# Fitting a minibinder to a bacterial DUF1572 domain-containing protein

Target sequence: MDPNLDQAFLKYSAEKLTQLAGRIEQCLTMLNEEQIWARGTDNENAIANLVLHLCGNVRQWIVSGVGNRPDARERDKEFAARSGVSGADLIARLSGTVQEAVATIQPLTSQQMAEMRTIQGYSGTVMEAIYHVVEHFSMHTGQILFATKMLTGADLGFYKHLRTAAAPHRETTP

Starting binder: MSAYEEVRSIMMKYAAQGMSDEDIKKFFDELAEVAEREGLSPEEIKKIFYRVLFEVINEMGFQ

Co-folded model of the target and the binder:
Amino acid sequence: MDPNLDQAFLKYSAEKLTQLAGRIEQCLTMLNEEQIWARGTDNENAIANLVLHLCGNVRQWIVSGVGNRPDARERDKEFAARSGVSGADLIARLSGTVQEAVATIQPLTSQQMAEMRTIQGYSGTVMEAIYHVVEHFSMHTGQILFATKMLTGADLGFYKHLRTAAAPHRETTP
Amino acid sequence: MSAYEEVRSIMMKYAAQGMSDEDIKKFFDELAEVAEREGLSPEEIKKIFYRVLFEVINEMGFQ
Repeated sequence: MDPNLDQAFLKYSAEKLTQLAGRIEQCLTMLNEEQIWARGTDNENAIANLVLHLCGNVRQWIVSGVGNRPDARERDKEFAARSGVSGADLIARLSGTVQEAVATIQPLTSQQMAEMRTIQGYSGTVMEAIYHVVEHFSMHTGQILFATKMLTGADLGFYKHLRTAAAPHRETTP
Repeated sequence: MSAYEEVRSIMMKYAAQGMSDEDIKKFFDELAEVAEREGLSPEEIKKIFYRVLFEVINEMGFQ
């Protein structure tokens, strides 16, 4: 086992991105197409917009910024989308994007982690860019988990109010 | 306080408690009480629920 803290950071970051993506993909399997595009008002983002946004952020910061590849991100399209991407398509895009990001960070050296980048107008080290991506991914994972719990709970809740019988309450982890 | 503001307050209460399956059930029980008290149709209270949910999600910020 490599005792190098830099290598531990890279390994853990890759594992965390994979774990969080898996949680989001689970959520996407629980929701129908109407739910993944649901929003309160037109200027709000749906779960689908959040997933497209995560893909764009990871590609811009890791694949492009850390990997020294051209930045081809079209951020406005992530938030303007209203249809045309299925839950299965979102799962495939998220999985593929995270796999590409993991492949980008795993071979990094300690010297490369200390290198400076300017990404989305922010200057920082490669290590800081990876930290940002994991942090940002985790926050949006929390939003998607919350929305999924509420939307699936609404299905059961509205059903209960149309009938007199109470459904048994079940416990799940947060 | 509007029905919207009341639903938001209830949602934030249960979110702070962890939003367990039990919390979710209680949330919808309280939502039904708001709808009954305010004379809201199922469509009206559902619309308020969606507005509150997605406002809360979107206030968490994007990057």

The site is largely helical. Target F146, A147, M150, L151, A154 and F158 form a hydrophobic surface, bordered by E34, Q143, K149 and a loop spanning A38 to A46. The 63-residue binder meets it with three helices.

All structures and outcomes here are computed, and none has been measured. Each design modifies the incumbent, the best binder so far, and is compared with it.

## 1. F49H/N58A

In helix 3, F49 lies against target M150, A154 and F158, while N58 hydrogen-bonds to target N45. How would you rate this pair for affinity: positive, negative or null?

Null, by prediction. A58 loses contact, but H49 hydrogen-bonds to target Y159 and the M150 backbone, perhaps compensating.

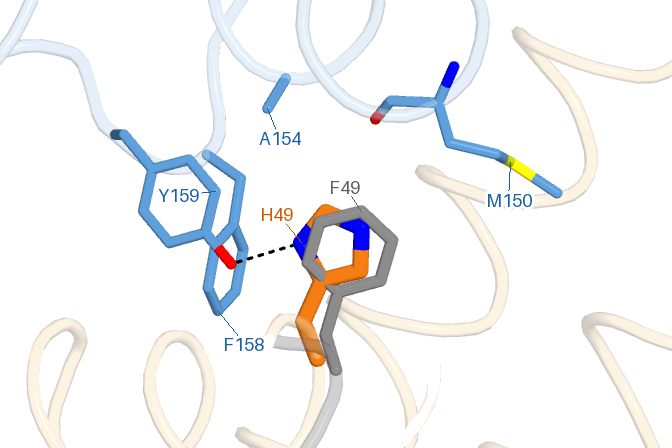
F49H beside target M150, A154, F158 and Y159, with the old side chain gray, the new orange and the target blue. Here and below, any dashes link polar atoms that lie close in one sampled model; the description keeps to bonds found in a majority of the models.

## 2. F28M/F49Y/N58S/Q63D

F28 in helix 2 covers target G153, A154 and G157; terminal Q63 reaches target H53 and H136. Can changing both, along with F49 and N58, be considered beneficial?

No, it is predicted to be inconsequential. D63 disengages, but M28 and Y49 preserve hydrophobic packing, which may suffice.

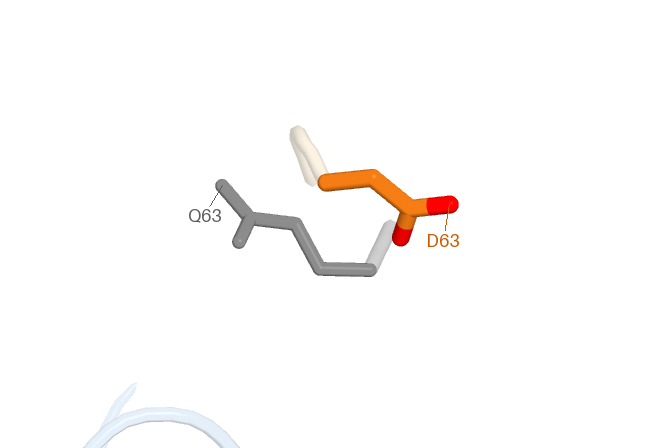
Q63D, with the old binder laid onto the new pose and no target residue nearby.

## 3. R51F/F54M

Helix 3 meets the target loop, R51 at target G40 and F54 at target A38 and R39. Would this variant bind better or worse than the incumbent?

Far worse, the prediction says. Both replacements keep those neighbors, though Q63 loses contacts. Flexible methionine may be a poor substitute for a flat ring.

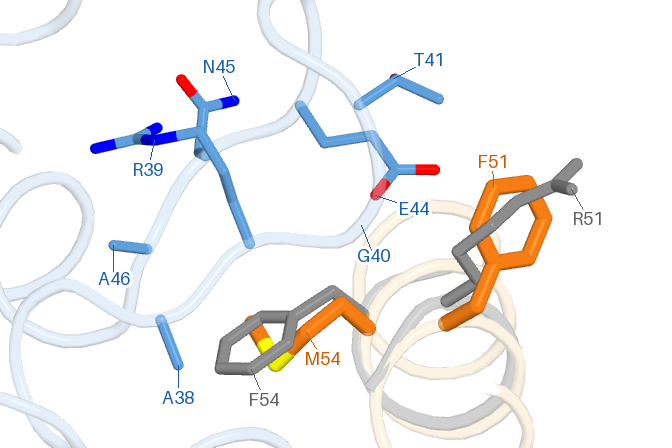
F54M and R51F near target A38, R39 and G40.

## 4. K25Y/A32Q/F54I/V56M

Besides F54 on the loop, A32 touches target H161, V56 grazes target F146, and K25 has no steady partner. Suppose we swap all four: an upgrade?

No, a large predicted downgrade. Q32 and M56 make little or no contact. I54 still reaches the loop, suggesting that reaching it is not enough.

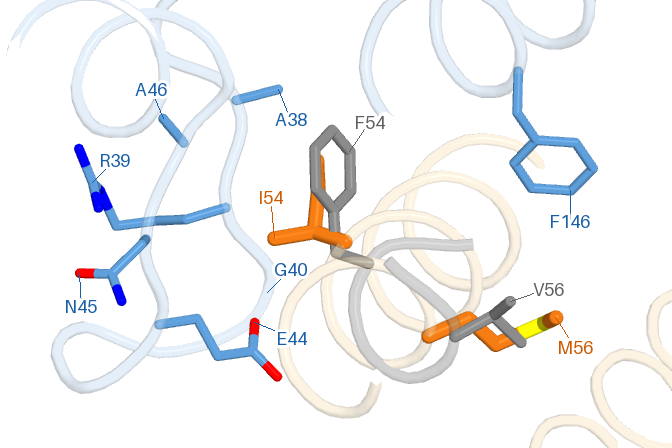
F54I and V56M with target A38, R39, E44 and F146.

## 5. Y50M/F54V/N58S/G61L

Along helix 3, Y50 rests on target L151, F54 and N58 meet the loop, and G61 skims target Q143. Might these substitutions weaken the binder?

Yes, it is modelled as far weaker, although M50 keeps its partner and L61 adds packing. V54 loses target A38. Ring loss at position 54 is the common suspect in these steep declines, though never isolated.

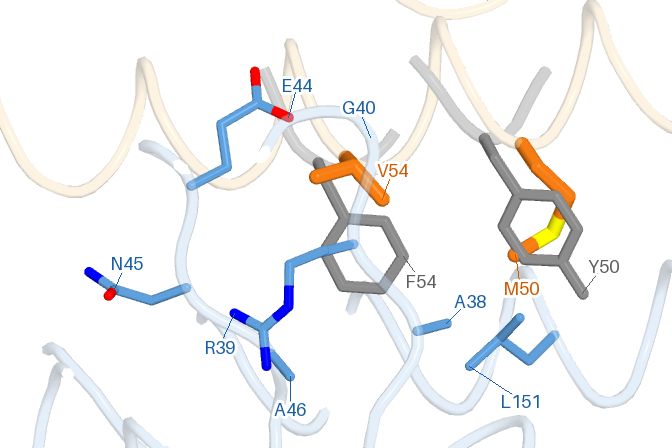
F54V and Y50M with target A38, R39, G40 and L151.

## 6. F49V/F62L

F49 covers the hydrophobic surface, and F62, ending helix 3, nestles among target N45, L50, H53, F79 and H140. Is shrinking both positive, negative or null?

Negative, as computed. V49 loses steady contact and L62 only brushes its neighbors, so both are probably too small here.

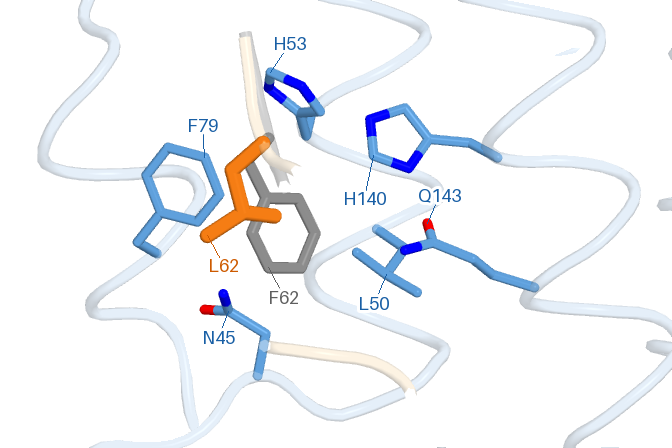
F62L among target N45, L50, H53, F79 and H140.

## 7. F28Q/F49Y

Both phenylalanines touch target A154. Can more polar replacements help engagement?

No, they are predicted to be detrimental, despite hydrogen bonds from Q28 and Y49 to the target backbone at G153 and M150. Since design 2 tolerates Y49 alongside M28, position 28 seems to prefer a hydrophobic side chain.

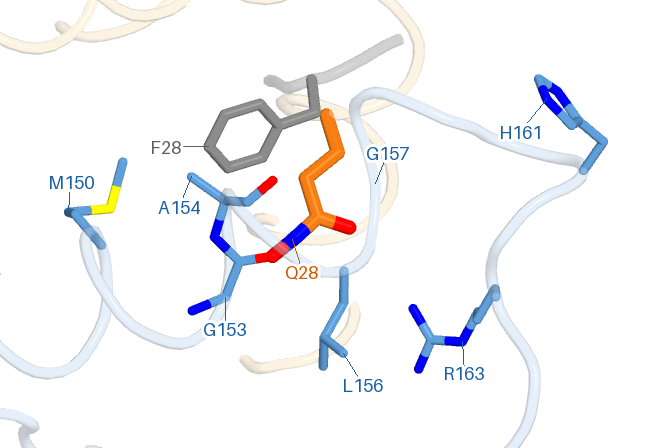
F28Q beside target G153, A154 and G157.

## 8. Y50S/L53H/V56K/F62D

L53 sits centrally against target F146, M150 and L151, flanked by Y50 and V56, with F62 farther along near target H140. Would this variant bind better or worse?

Far worse by prediction, with no reliable bound arrangement. Burying polar and charged groups along this face probably costs too much in lost hydration.

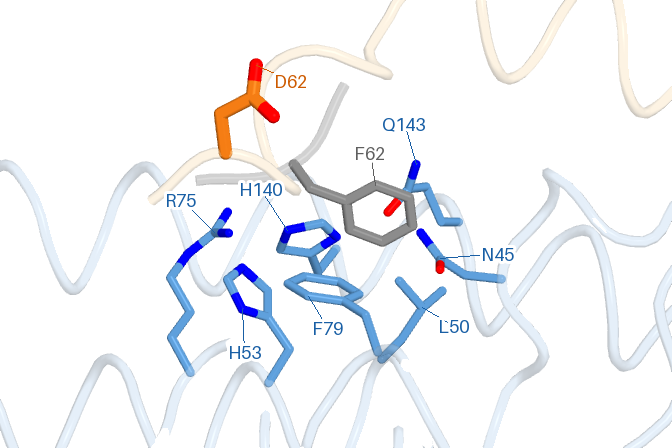
F62D with target N45, L50, H53, F79 and H140.

## 9. D21E/Y50E

D21 in helix 2 has no steady partner, whereas Y50 touches target L151. Suppose both become glutamate: is that an upgrade?

More of a wash, computationally. E21 stays free and E50 merely grazes target G40, so this incumbent can apparently spare the tyrosine.

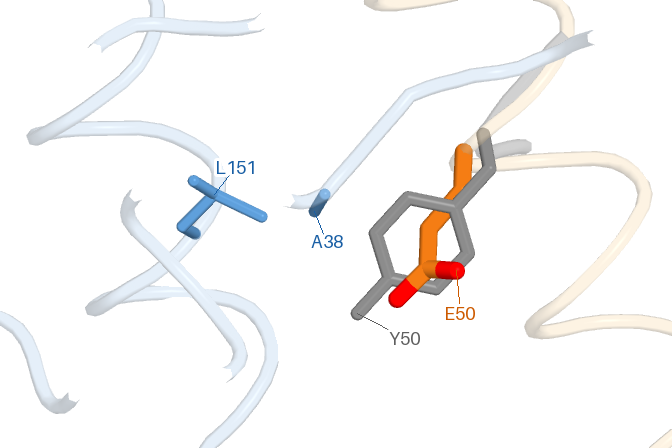
Y50E near target A38 and L151.

## 10. Y50F/F62Y

Y50, on target L151, loses a hydroxyl; F62, beside target H53 and F79, gains one. Does so little make a weaker binder?

Yes, weaker in the model. F50 keeps its contact, but Y62 disengages and Q63 loses contacts too. The added hydroxyl may fit poorly in that pocket.

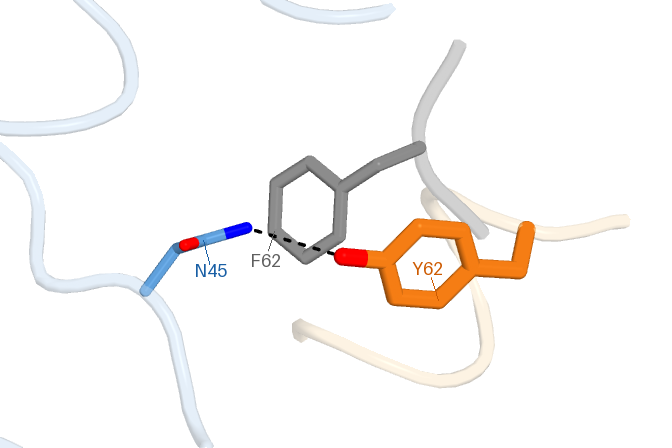
F62Y near target N45, with the old binder laid onto the new pose.

## 11. E22D/I24D/R51S/I57R

In helix 2, E22 is free and I24 touches target K149. R51 meets target G40, and I57 fits against target Q143 and A147. Positive, negative or null?

Strongly negative, as predicted, and the binder cannot be placed with confidence. Forcing a long, charged arginine into position 57 is one plausible cause.

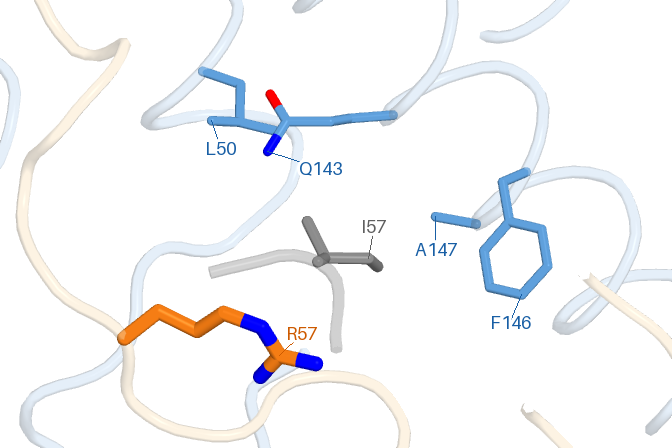
I57R laid onto the earlier pose, near target Q143, F146 and A147.

## 12. E22T/K25L/F54Y/G61T

E22 and K25 lack steady partners, F54 covers target A38 and R39, and G61 skims target Q143. Can this set be called beneficial?

No, the computed effect is negligible. T61 hydrogen-bonds to target Q143, and Y54 keeps the loop contacts, supporting the idea that position 54 needs an aromatic ring.

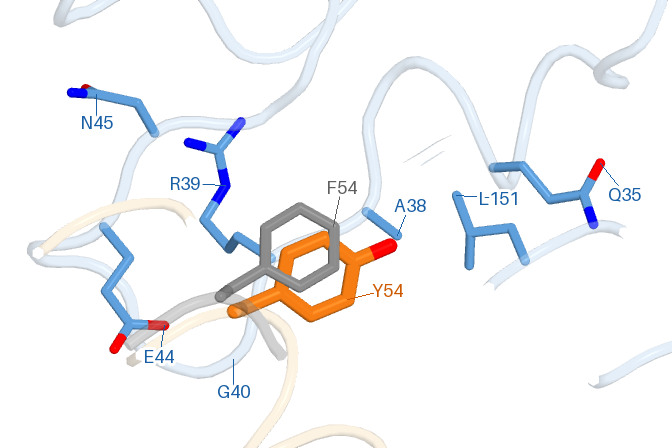
F54Y against target A38, R39 and G40.

## 13. D21E/I24S/A32E/Y50E

To design 9's substitutions, add changes at I24, which touches target K149, and A32, which touches target H161. Better or worse than the incumbent?

Neither; predicted binding is about the same. S24 loses contact and E32 retains little, so the old contacts appear to contribute little. The starting binder remains the incumbent.

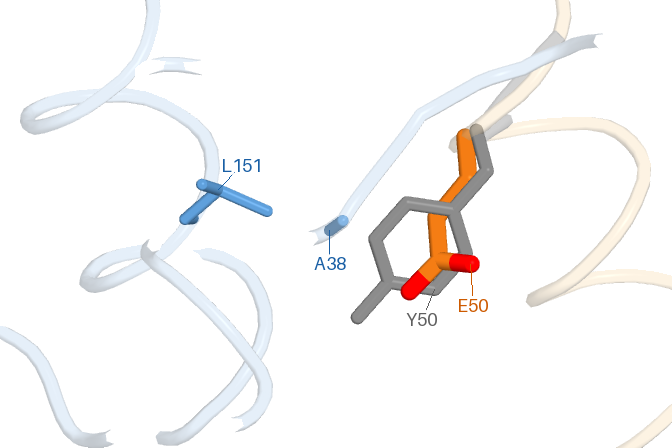
Y50E beside target A38 and L151.

## 14. I24Q/L31F

In helix 2, I24 leans on target K149 and L31 on target F158. Suppose we swap these in: an upgrade?

Yes, a predicted upgrade, and both carry forward. Q24 hydrogen-bonds to the target's K149 backbone and touches M150, F31 meets target F158, and D21 gains a salt bridge to target K149. Polar anchoring and ring-against-ring packing could each contribute.

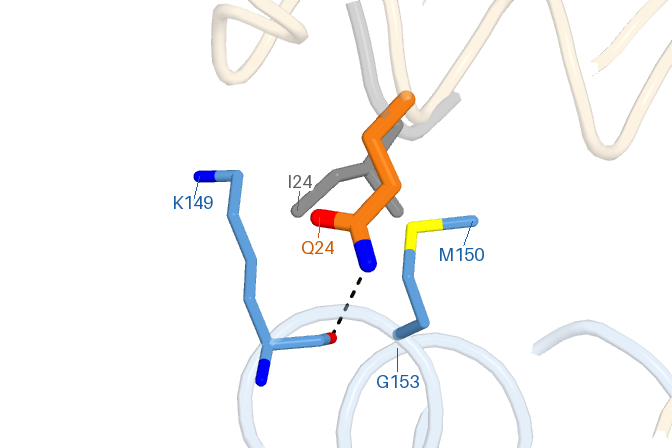
I24Q beside target K149, M150 and G153.

## 15. I57V/N58A

I57 contacts target Q143 and A147, while N58 has no steady partner in this incumbent. Might trimming both weaken binding?

In fact, it is predicted to be stronger, and this becomes the incumbent. V57 keeps the backbone hydrogen bond with target Q143 and adds contact with target F146; A58 brushes target Q143. Smaller side chains may seat the helix better.

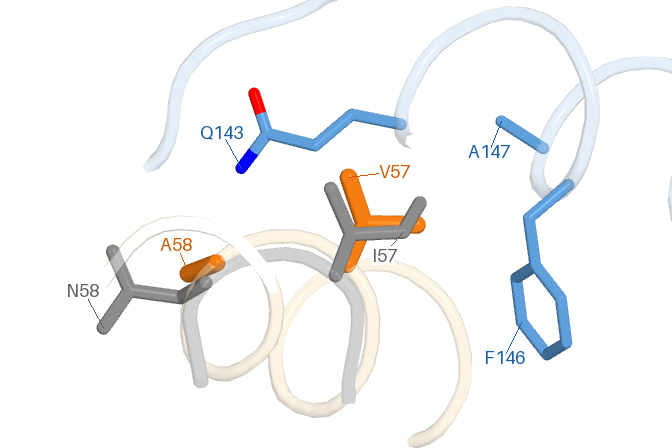
I57V and N58A near target Q143, F146 and A147.

## 16. M19P/V34I/E36K/G61D

M19, in the loop after helix 1, touches target F146 and M150. V34 and E36 are free, and G61 skims target Q143. How would you rate this set?

Negative, by prediction. I34, K36 and D61 make little or no contact, while P19 and Q24 both lose target M150. Proline's short, rigid ring may leave that patch poorly covered.

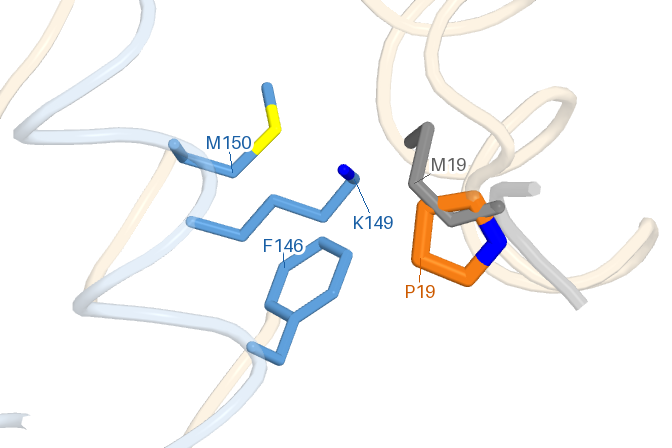
M19P near target F146, K149 and M150.

## 17. S9A/E55S/E59A/F62M

E55 in helix 3 sits near the like-charged target E44. S9, E59 and, by now, F62 have no steady partners. Can these substitutions benefit engagement?

Yes, they are modelled as beneficial, and all carry forward. Only S55 touches the target, lightly, at E44. Relief of charge repulsion is a plausible reason, though the alanines may also stabilize their helices.

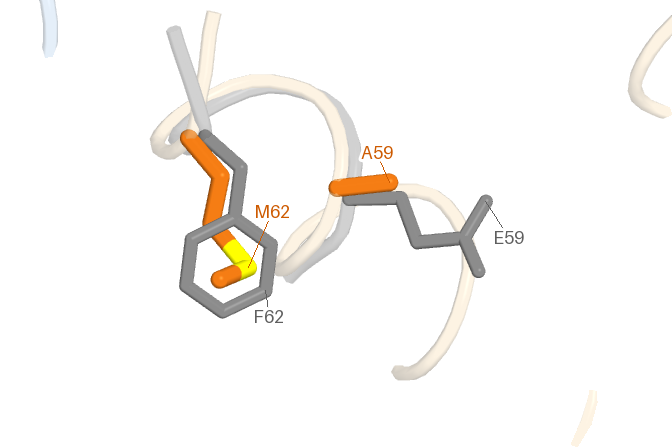
F62M and E59A, with no target residue close enough to draw.

## 18. Q24I/Y50E/M60Q/G61V

Q24 bonds to the target's K149 backbone, and Y50 now hydrogen-bonds to target E34. M60 covers target Q143 and F146, and G61 grazes target M139. Would this variant bind better or worse?

Worse, the model says. I24 cannot make that hydrogen bond, Q60 loses target Q143, and V61 settles against target M139. E50, tolerated earlier, now lies near target E34, probably trading attraction for repulsion.

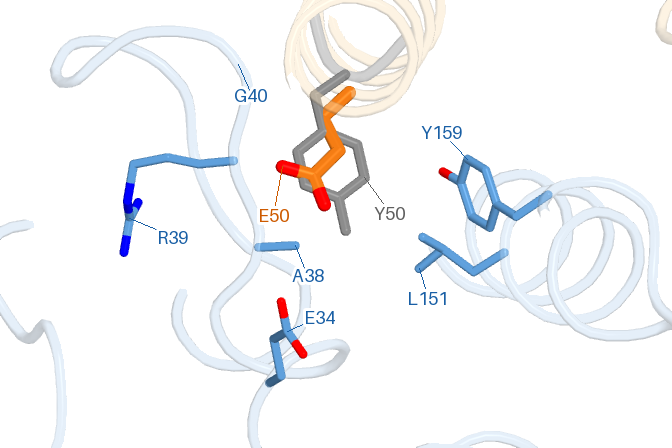
Y50E near target E34, A38 and L151.

## 19. F27A/F49L

F27 in helix 2 touches target M150, and F49 touches target M150 and A154. Suppose both rings go: an upgrade?

No, a predicted downgrade. Neither replacement reaches target M150, and Q24 loses it too. As in design 16, uncovering this methionine seems costly.

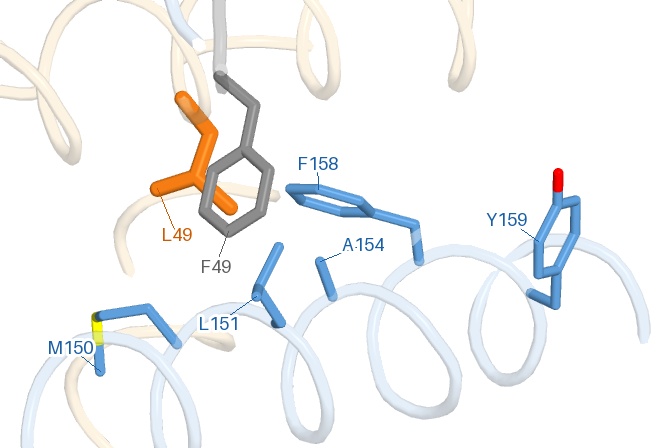
F49L beside target M150, A154 and F158.

## What the target asks of a binder

The best overall is design 17, predicted to bind far better than the start. It carries S9A/I24Q/L31F/E55S/I57V/N58A/E59A/F62M.

Final binder: MSAYEEVRAIMMKYAAQGMSDEDQKKFFDEFAEVAEREGLSPEEIKKIFYRVLFSVVAAMGMQ

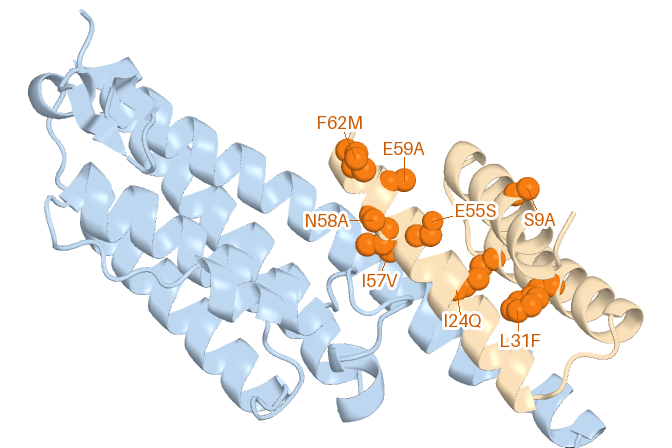
The final complex, with the target pale blue, the binder pale orange and side chains that differ from the start as orange spheres.

The predictions favor hydrophobic cover over target F146, M150, A154 and F158, supplied by binder M19, F27, F28, F31, F49 and L53. They favor rings at binder positions 49 and 54, and compact nonpolar residues at 57 and 58. Around the rim, they favor matched polar partners: D21 and Q24 for target K149, K46 and Y50 for target E34, and a neutral residue at 55 near target E44. F62 seems to matter only while it occupies its pocket.

Because the substitutions come in groups, these individual preferences remain inferences. Together they argue against charges on the central face of helix 3, a nonaromatic residue at 54, acids close to target E34 or E44, and shortening the side chains that cover target M150.